# Reshaping a minibinder against a Flavobacteriaceae receiver domain

The starting design is a 79-residue minibinder that lays two helices against its target, a response regulator receiver domain-containing protein from Flavobacteriaceae.

Target: MLKSICIVDDSSIFLFTAEKMISFLNLAEEVITFKNGEEALTYFKNLKNNEQQFPDLTLLDINMPKMNGWEFLEALKELSIKALNIYIVSSSVDPTDIEKSNMYDVLNGYLYKPLSPEILREVIENCN

Starting design: SSNNAGLSPGERKAKKKIFDALMDQIFALIDIQEKIDKRIAELEAKGEGKKLVKRLKKIYKSNLKIMDTLFDKAEIVLN

The predicted pose of the binder on its target:
Amino acid sequence: MLKSICIVDDSSIFLFTAEKMISFLNLAEEVITFKNGEEALTYFKNLKNNEQQFPDLTLLDINMPKMNGWEFLEALKELSIKALNIYIVSSSVDPTDIEKSNMYDVLNGYLYKPLSPEILREVIENCN
Amino acid sequence: SSNNAGLSPGERKAKKKIFDALMDQIFALIDIQEKIDKRIAELEAKGEGKKLVKRLKKIYKSNLKIMDTLFDKAEIVLN
């Protein structure tokens, strides 16, 4: 069981279902959600400035308003935030998106929507 | 950590079938909800179909209640 999972996704249904699955599978103590990269980045900046712990796992959408997933990743690099577990979660099977994800050392992987209970368990086990 | 203790192999198999069927229904509704969200976004971006948008939003909310019930049933089966 993780202490915290952060989910950054503009899809209300994805946030709803992910929170429900994490809860009934007892996979984390806390789930923190944001509908865009800008709000998520503000949260991560605040944690850094207050020397607080980052989420144990972050599930990051690519296509979001205000600040997309790639722009969020670039901002994390500029903040020198390290030792994160970040997975992209997307419905995109475009090889260019997959290739682009390989350019980010902070990323642990690329997952496809929808997330099954089995995939969630596997990802969380890899955070240990 | 499963609460399958005291269940026969047949009972565990039946329980898993029920859980999988509930999850299949949940995933089918997720797909429907994503399509509804897409359609609403398209109509609102064009400033079209306000009456249809209102109806789609009502269907979306009704489906969320159904999904919530399906999640509750899945949790009970999983124990």

From the binder's first helix, F19, M23 and F27 reach target F24 and the P114–P117 stretch, while I30, Q33 and E34 meet target T17, I13 and S11. Its second helix follows the target helix from I13 to F24, using L64, M67, D68, F71, E75 and L78.

All structures here are computed, and every effect on binding reflects how a modelled interface scores, not a measurement. Each mutant is built from and compared with the working design, the best so far.

## F19A and M67F

Do F19A and M67F strengthen binding? No, predicted binding weakens sharply.

Binder F19 rests on target F24, and binder M67 on target I13 and F16. The mutant cannot be placed with confidence. Removing one ring may leave a gap, and adding the other may cause crowding.

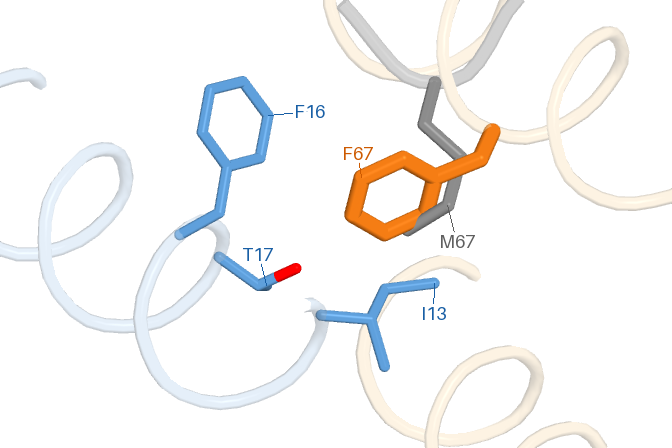
M67F beside target I13, F16 and T17, with the old side chain gray, the new one orange and target residues blue. Dashes in these pictures mark polar contacts in a single prediction; only those that persist from model to model count as bonds in the text.

## M23N and E75Y

Is the M23N, E75Y mutant predicted to bind more strongly? No, it appears far weaker.

Binder M23 lies against target P117, and binder E75 against target F24. No reliable arrangement emerges for the mutant. A short, polar asparagine may cover proline poorly, though the tyrosine could also be responsible.

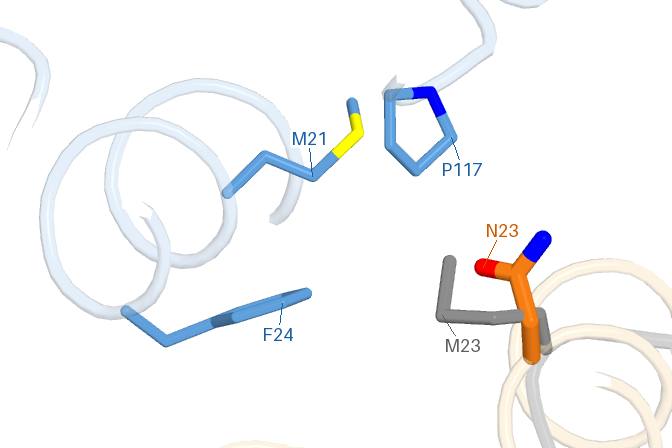
M23N with target M21, F24 and P117.

## E34M and Y60F

Do E34M and Y60F improve, impair or maintain binding? They likely impair it.

Binder E34 hydrogen-bonds to target S11 and touches I13, whereas methionine only grazes target S91. Binder F60 sits more firmly on target I13 than tyrosine does, but binder L64 leaves target F16. The new packing apparently fails to cover these losses.

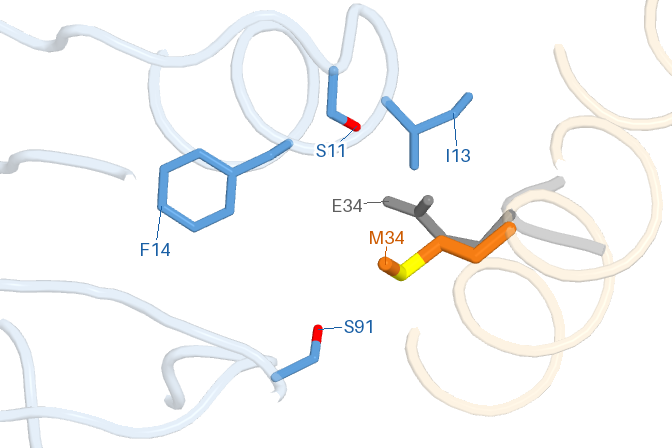
E34M with target S11, I13, F14 and S91.

## F19R, D68E and L78Y

Are F19R, D68E and L78Y a help, a hindrance or neither? A large help, by prediction.

Where binder L78 meets only target F24, tyrosine also covers L25 and P117 and hydrogen-bonds to E118. Its ring suits that nonpolar patch, and its hydroxyl the acidic rim. The longer binder E68 keeps the salt bridge to target K20 and adds contact with F16.

Binder R19 gives up target F24, but binder A74 now touches that ring and N79 hydrogen-bonds to its backbone. No single change can claim the gain, and all three enter the working design.

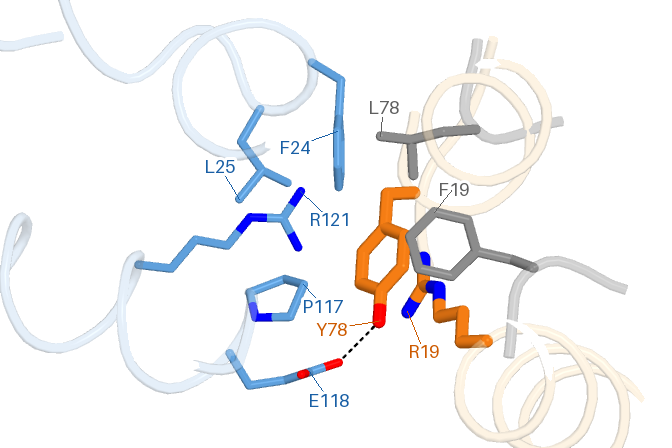
L78Y and F19R with target F24, L25, P117, E118 and R121.

## E34A and F71L

How does predicted affinity respond to E34A and F71L? It falls steeply.

Binder E34 touches target I13, while binder F71 spans target F16, T17, K20 and F24. The mutant has no dependable placement. Leucine may be unable to fill the ring's space, and alanine shortens another contacting side chain.

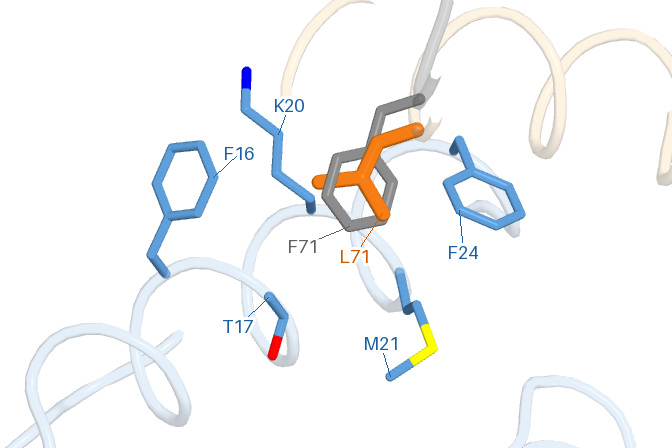
F71L, overlaid on the earlier pose, with target F16, T17, K20, M21 and F24.

## F27E, M67F and Y78L

True or false: the F27E, M67F, Y78L mutant binds about as well as the working design? False; it is predicted to bind far worse.

Its position on the target is uncertain. A charge replaces the binder ring lying along target P114, L115 and S116, a rigid ring replaces methionine beside target I13 and F16, and the hydroxyl for target E118 disappears. Any of these could contribute.

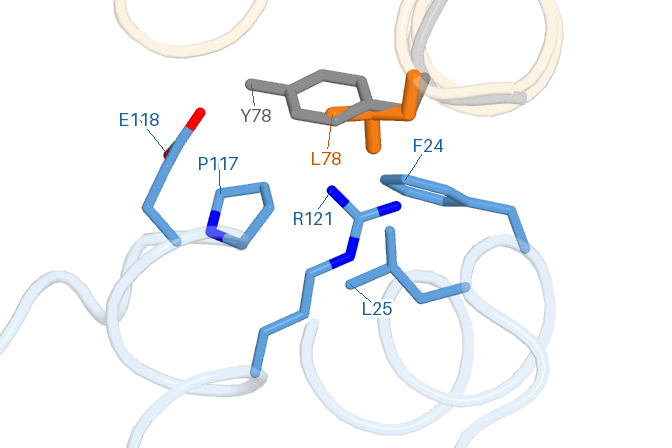
Y78L, overlaid on the earlier pose, with target F24, L25, P117, E118 and R121.

## N3H and L64F

Do N3H and L64F bring stronger binding? No, modelled binding weakens.

Binder position 3, in a loop, makes no lasting contact either way. Binder F64 meets target F16 as leucine does, but binder M67 loses target I13, and binder E68 loses target F16 and K20. The bulkier ring may push its neighbors away.

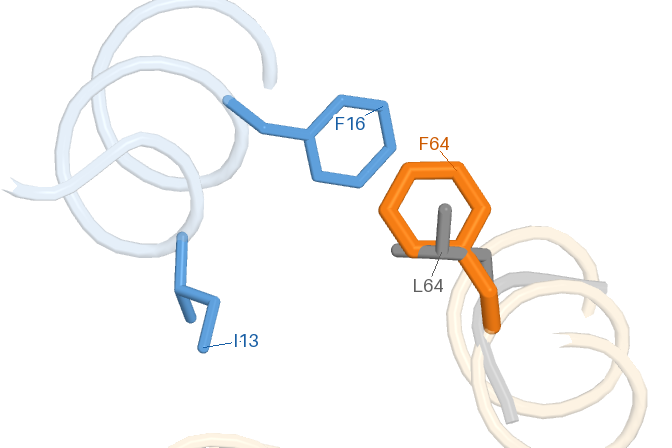
L64F with target I13 and F16.

## N3W and F71S

Is the N3W, F71S mutant expected to bind more tightly? No, it appears much weaker.

No trustworthy complex emerges. Binder N3 has no stable contact to lose, so suspicion falls on serine, which is small and polar where binder F71 supplies a broad nonpolar surface between target F16 and F24.

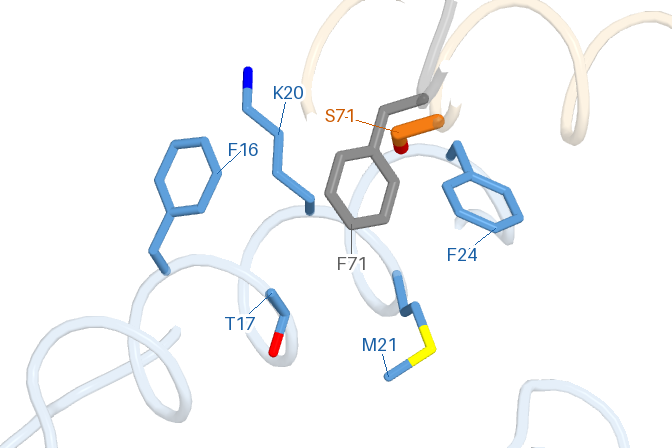
F71S, overlaid on the earlier pose, with target F16, T17, K20, M21 and F24.

## L64F, F71I and Y78N

Will L64F, F71I and Y78N improve, impair or maintain binding? They likely impair it severely.

The mutant cannot be positioned reliably. Besides adding bulk next to target F16, it removes the binder rings flanking target F24. Branched isoleucine and short asparagine probably cannot cover the same surface.

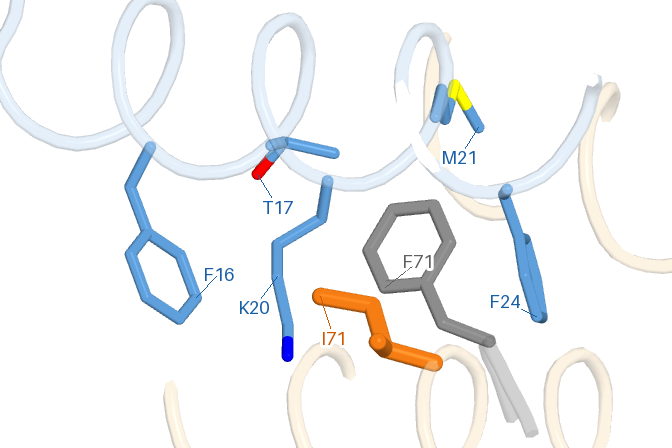
F71I with target F16, T17, K20, M21 and F24.

## I30F and D37E

What is the verdict on I30F and D37E: help, hindrance or neither? A predicted help.

Binder F30 keeps isoleucine's contacts with target I13 and T17 and adds F14 and P114. Binder D37 has no steady partner, but the longer glutamate hydrogen-bonds to target S11 and to the backbone of S12 and I13, lying against both. Exposed backbone NH groups at a helix's start generally welcome a carboxylate.

Although binder E68 loses its salt bridge to target K20, both changes join the working design.

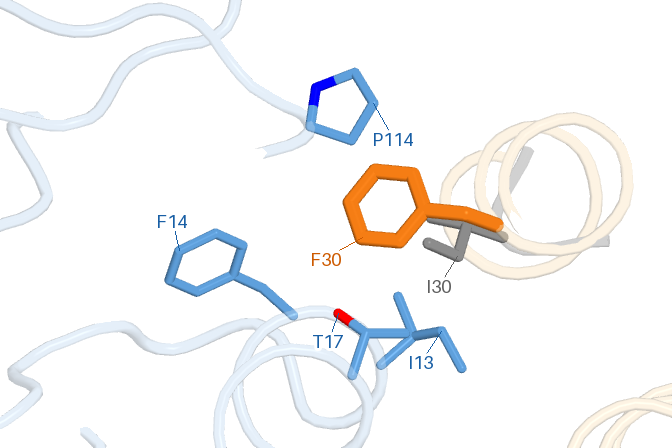
I30F with target I13, F14, T17 and P114.

## F30V and Y78I

What happens to predicted affinity with F30V and Y78I? It drops a long way.

Binder V30 keeps target I13 and T17 but loses F14 and P114. Binder I78 keeps target F24 and L25 but loses P117, and binder A74 and N79 both leave F24. Gains, including a salt bridge from binder R19 to target E118, apparently cannot compensate.

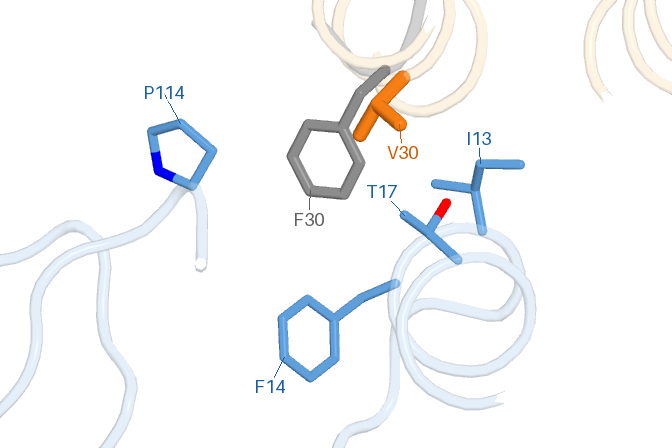
F30V with target I13, F14, T17 and P114.

## F30E and Q33N

The F30E, Q33N mutant and the working design bind about equally: true or false? False; the mutant is predicted to bind better.

Binder E30 gives up target F14 and P114 but stays on I13 and T17, now hydrogen-bonding to the threonine. Binder N33 touches target I13 as glutamine does. Binder M23 gains target M21 and binder M67 gains target F16, although binder D20 comes near the like-charged target E118.

The hydrogen bond and extra packing may outweigh the lost ring. Both changes pass into the working design.

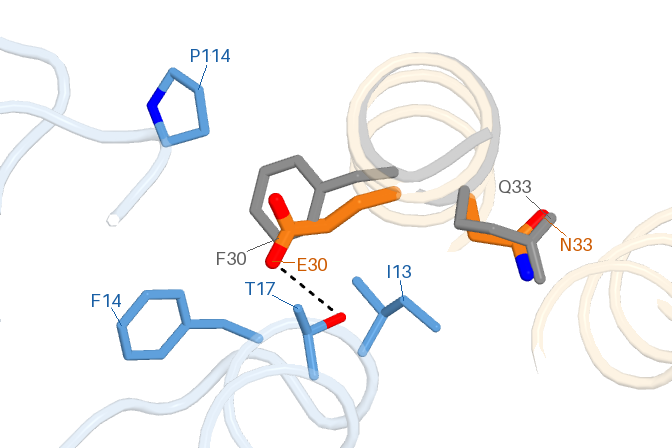
F30E and Q33N with target I13, F14, T17 and P114.

## M23F, K54A and Y78K

Do M23F, K54A and Y78K tighten binding? No, computed binding weakens.

Binder F23 adds target F24 to methionine's partners, M21 and P117, while position 54 stays off the interface. Binder K78 touches target F24 and hydrogen-bonds to its backbone, but loses L25, P117 and, despite the opposite charge, E118. Binder F71 and N79 also leave target F24, suggesting that this end seats less well.

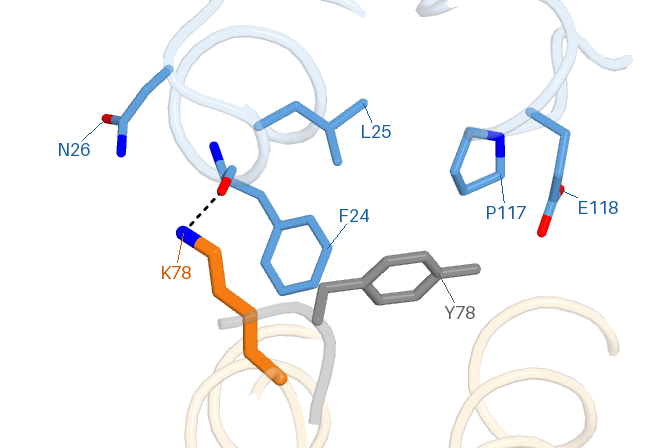
Y78K with target F24, L25, N26, P117 and E118.

## S1M, E30I and F71Y

Is the S1M, E30I, F71Y mutant predicted to bind more strongly? No, it looks far weaker.

Binder position 1 has no steady contact before or after. Binder I30 still touches target I13 and T17 but cannot hydrogen-bond to T17. Binder Y71 loses target F16, perhaps shifting to accommodate its hydroxyl, and binder M23 loses target M21. These contacts only partly explain so large a fall.

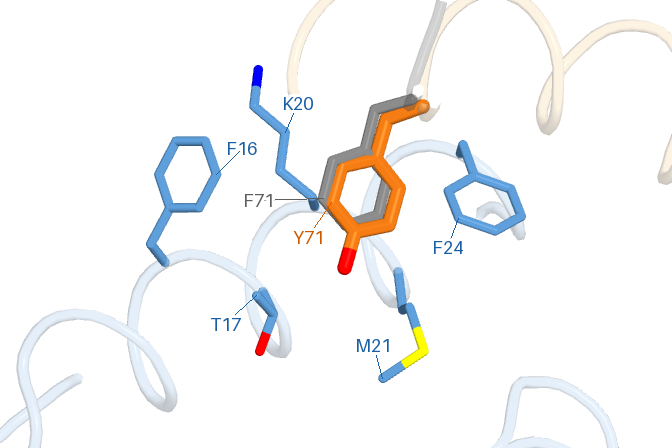
F71Y with target F16, T17, K20, M21 and F24.

## M23I, D72P and Y78A

Do M23I, D72P and Y78A improve, impair or maintain binding? They likely impair it greatly.

Binder I23 keeps target P117 but loses M21. Binder A78 trades all of tyrosine's contacts for a backbone hydrogen bond to target R121. Proline replaces binder D72, which has no steady partner, and only brushes target F24.

Proline may distort the second helix: binder I76 moves onto target F24 and L25, while binder F71 leaves target F16 and binder A74 and E75 leave F24.

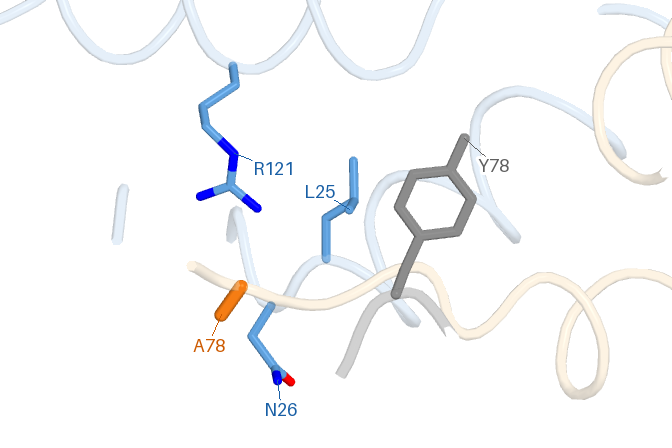
Y78A with target L25, N26 and R121, the old binder overlaid on the new pose.

## F71N and A74V

Are F71N and A74V a help, a hindrance or neither? A large hindrance, by prediction.

The mutant finds no convincing placement. Polar asparagine probably cannot replace binder F71 between target F16 and F24, and valine may crowd F24 where binder A74 fits.

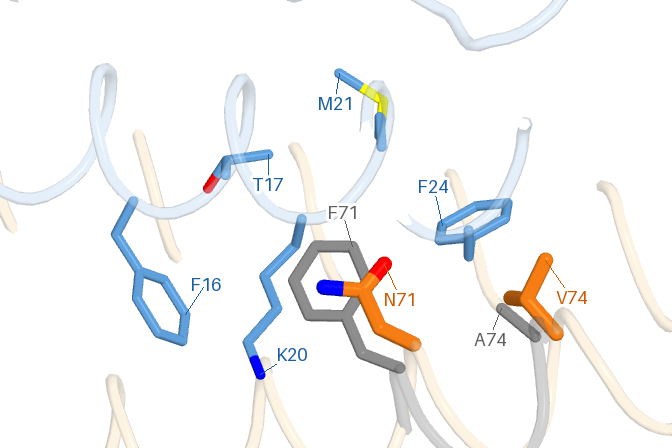
F71N and A74V, overlaid on the earlier pose, with target F16, T17, K20, M21 and F24.

## What this target wants

The best design overall is the F30E, Q33N mutant, which differs from the start by F19R, I30E, Q33N, D37E, D68E and L78Y. Its modelled interface is confident, and its predicted binding is far stronger than the start's.

Final design: SSNNAGLSPGERKAKKKIRDALMDQIFALEDINEKIEKRIAELEAKGEGKKLVKRLKKIYKSNLKIMETLFDKAEIVYN

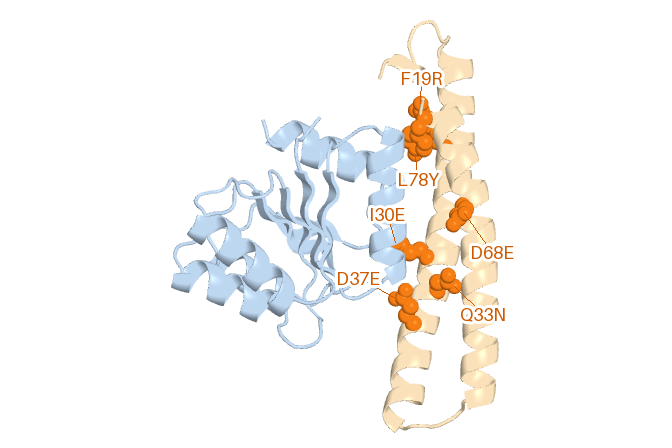
The final complex, with the target pale blue, the binder pale orange and side chains that differ from the start as orange spheres.

The predictions favor a nonpolar center with polar edges, though changes always come in groups, so individual roles are inferred. The center is binder F71, lying across target F16, T17, K20 and F24. Around it, the favored binder has flexible methionines at 23 and 67, leucine at 64 against target F16, and phenylalanine at 27 along target P114–S116.

At one edge, the predictions favor tyrosine at binder 78, covering target F24, L25 and P117 and offering its hydroxyl to E118. At the other, they favor glutamate at binder 37 for the target's S11–I13 helix start, and glutamate at 30, paired with N33, for target T17 and I13. The ring at binder 19 and the salt bridge to target K20 appear dispensable.

The predictions argue against replacing binder F71, even with tyrosine, or giving up Y78. They also discourage rings at binder 64 and 67, a charge at 27, and proline within the second helix.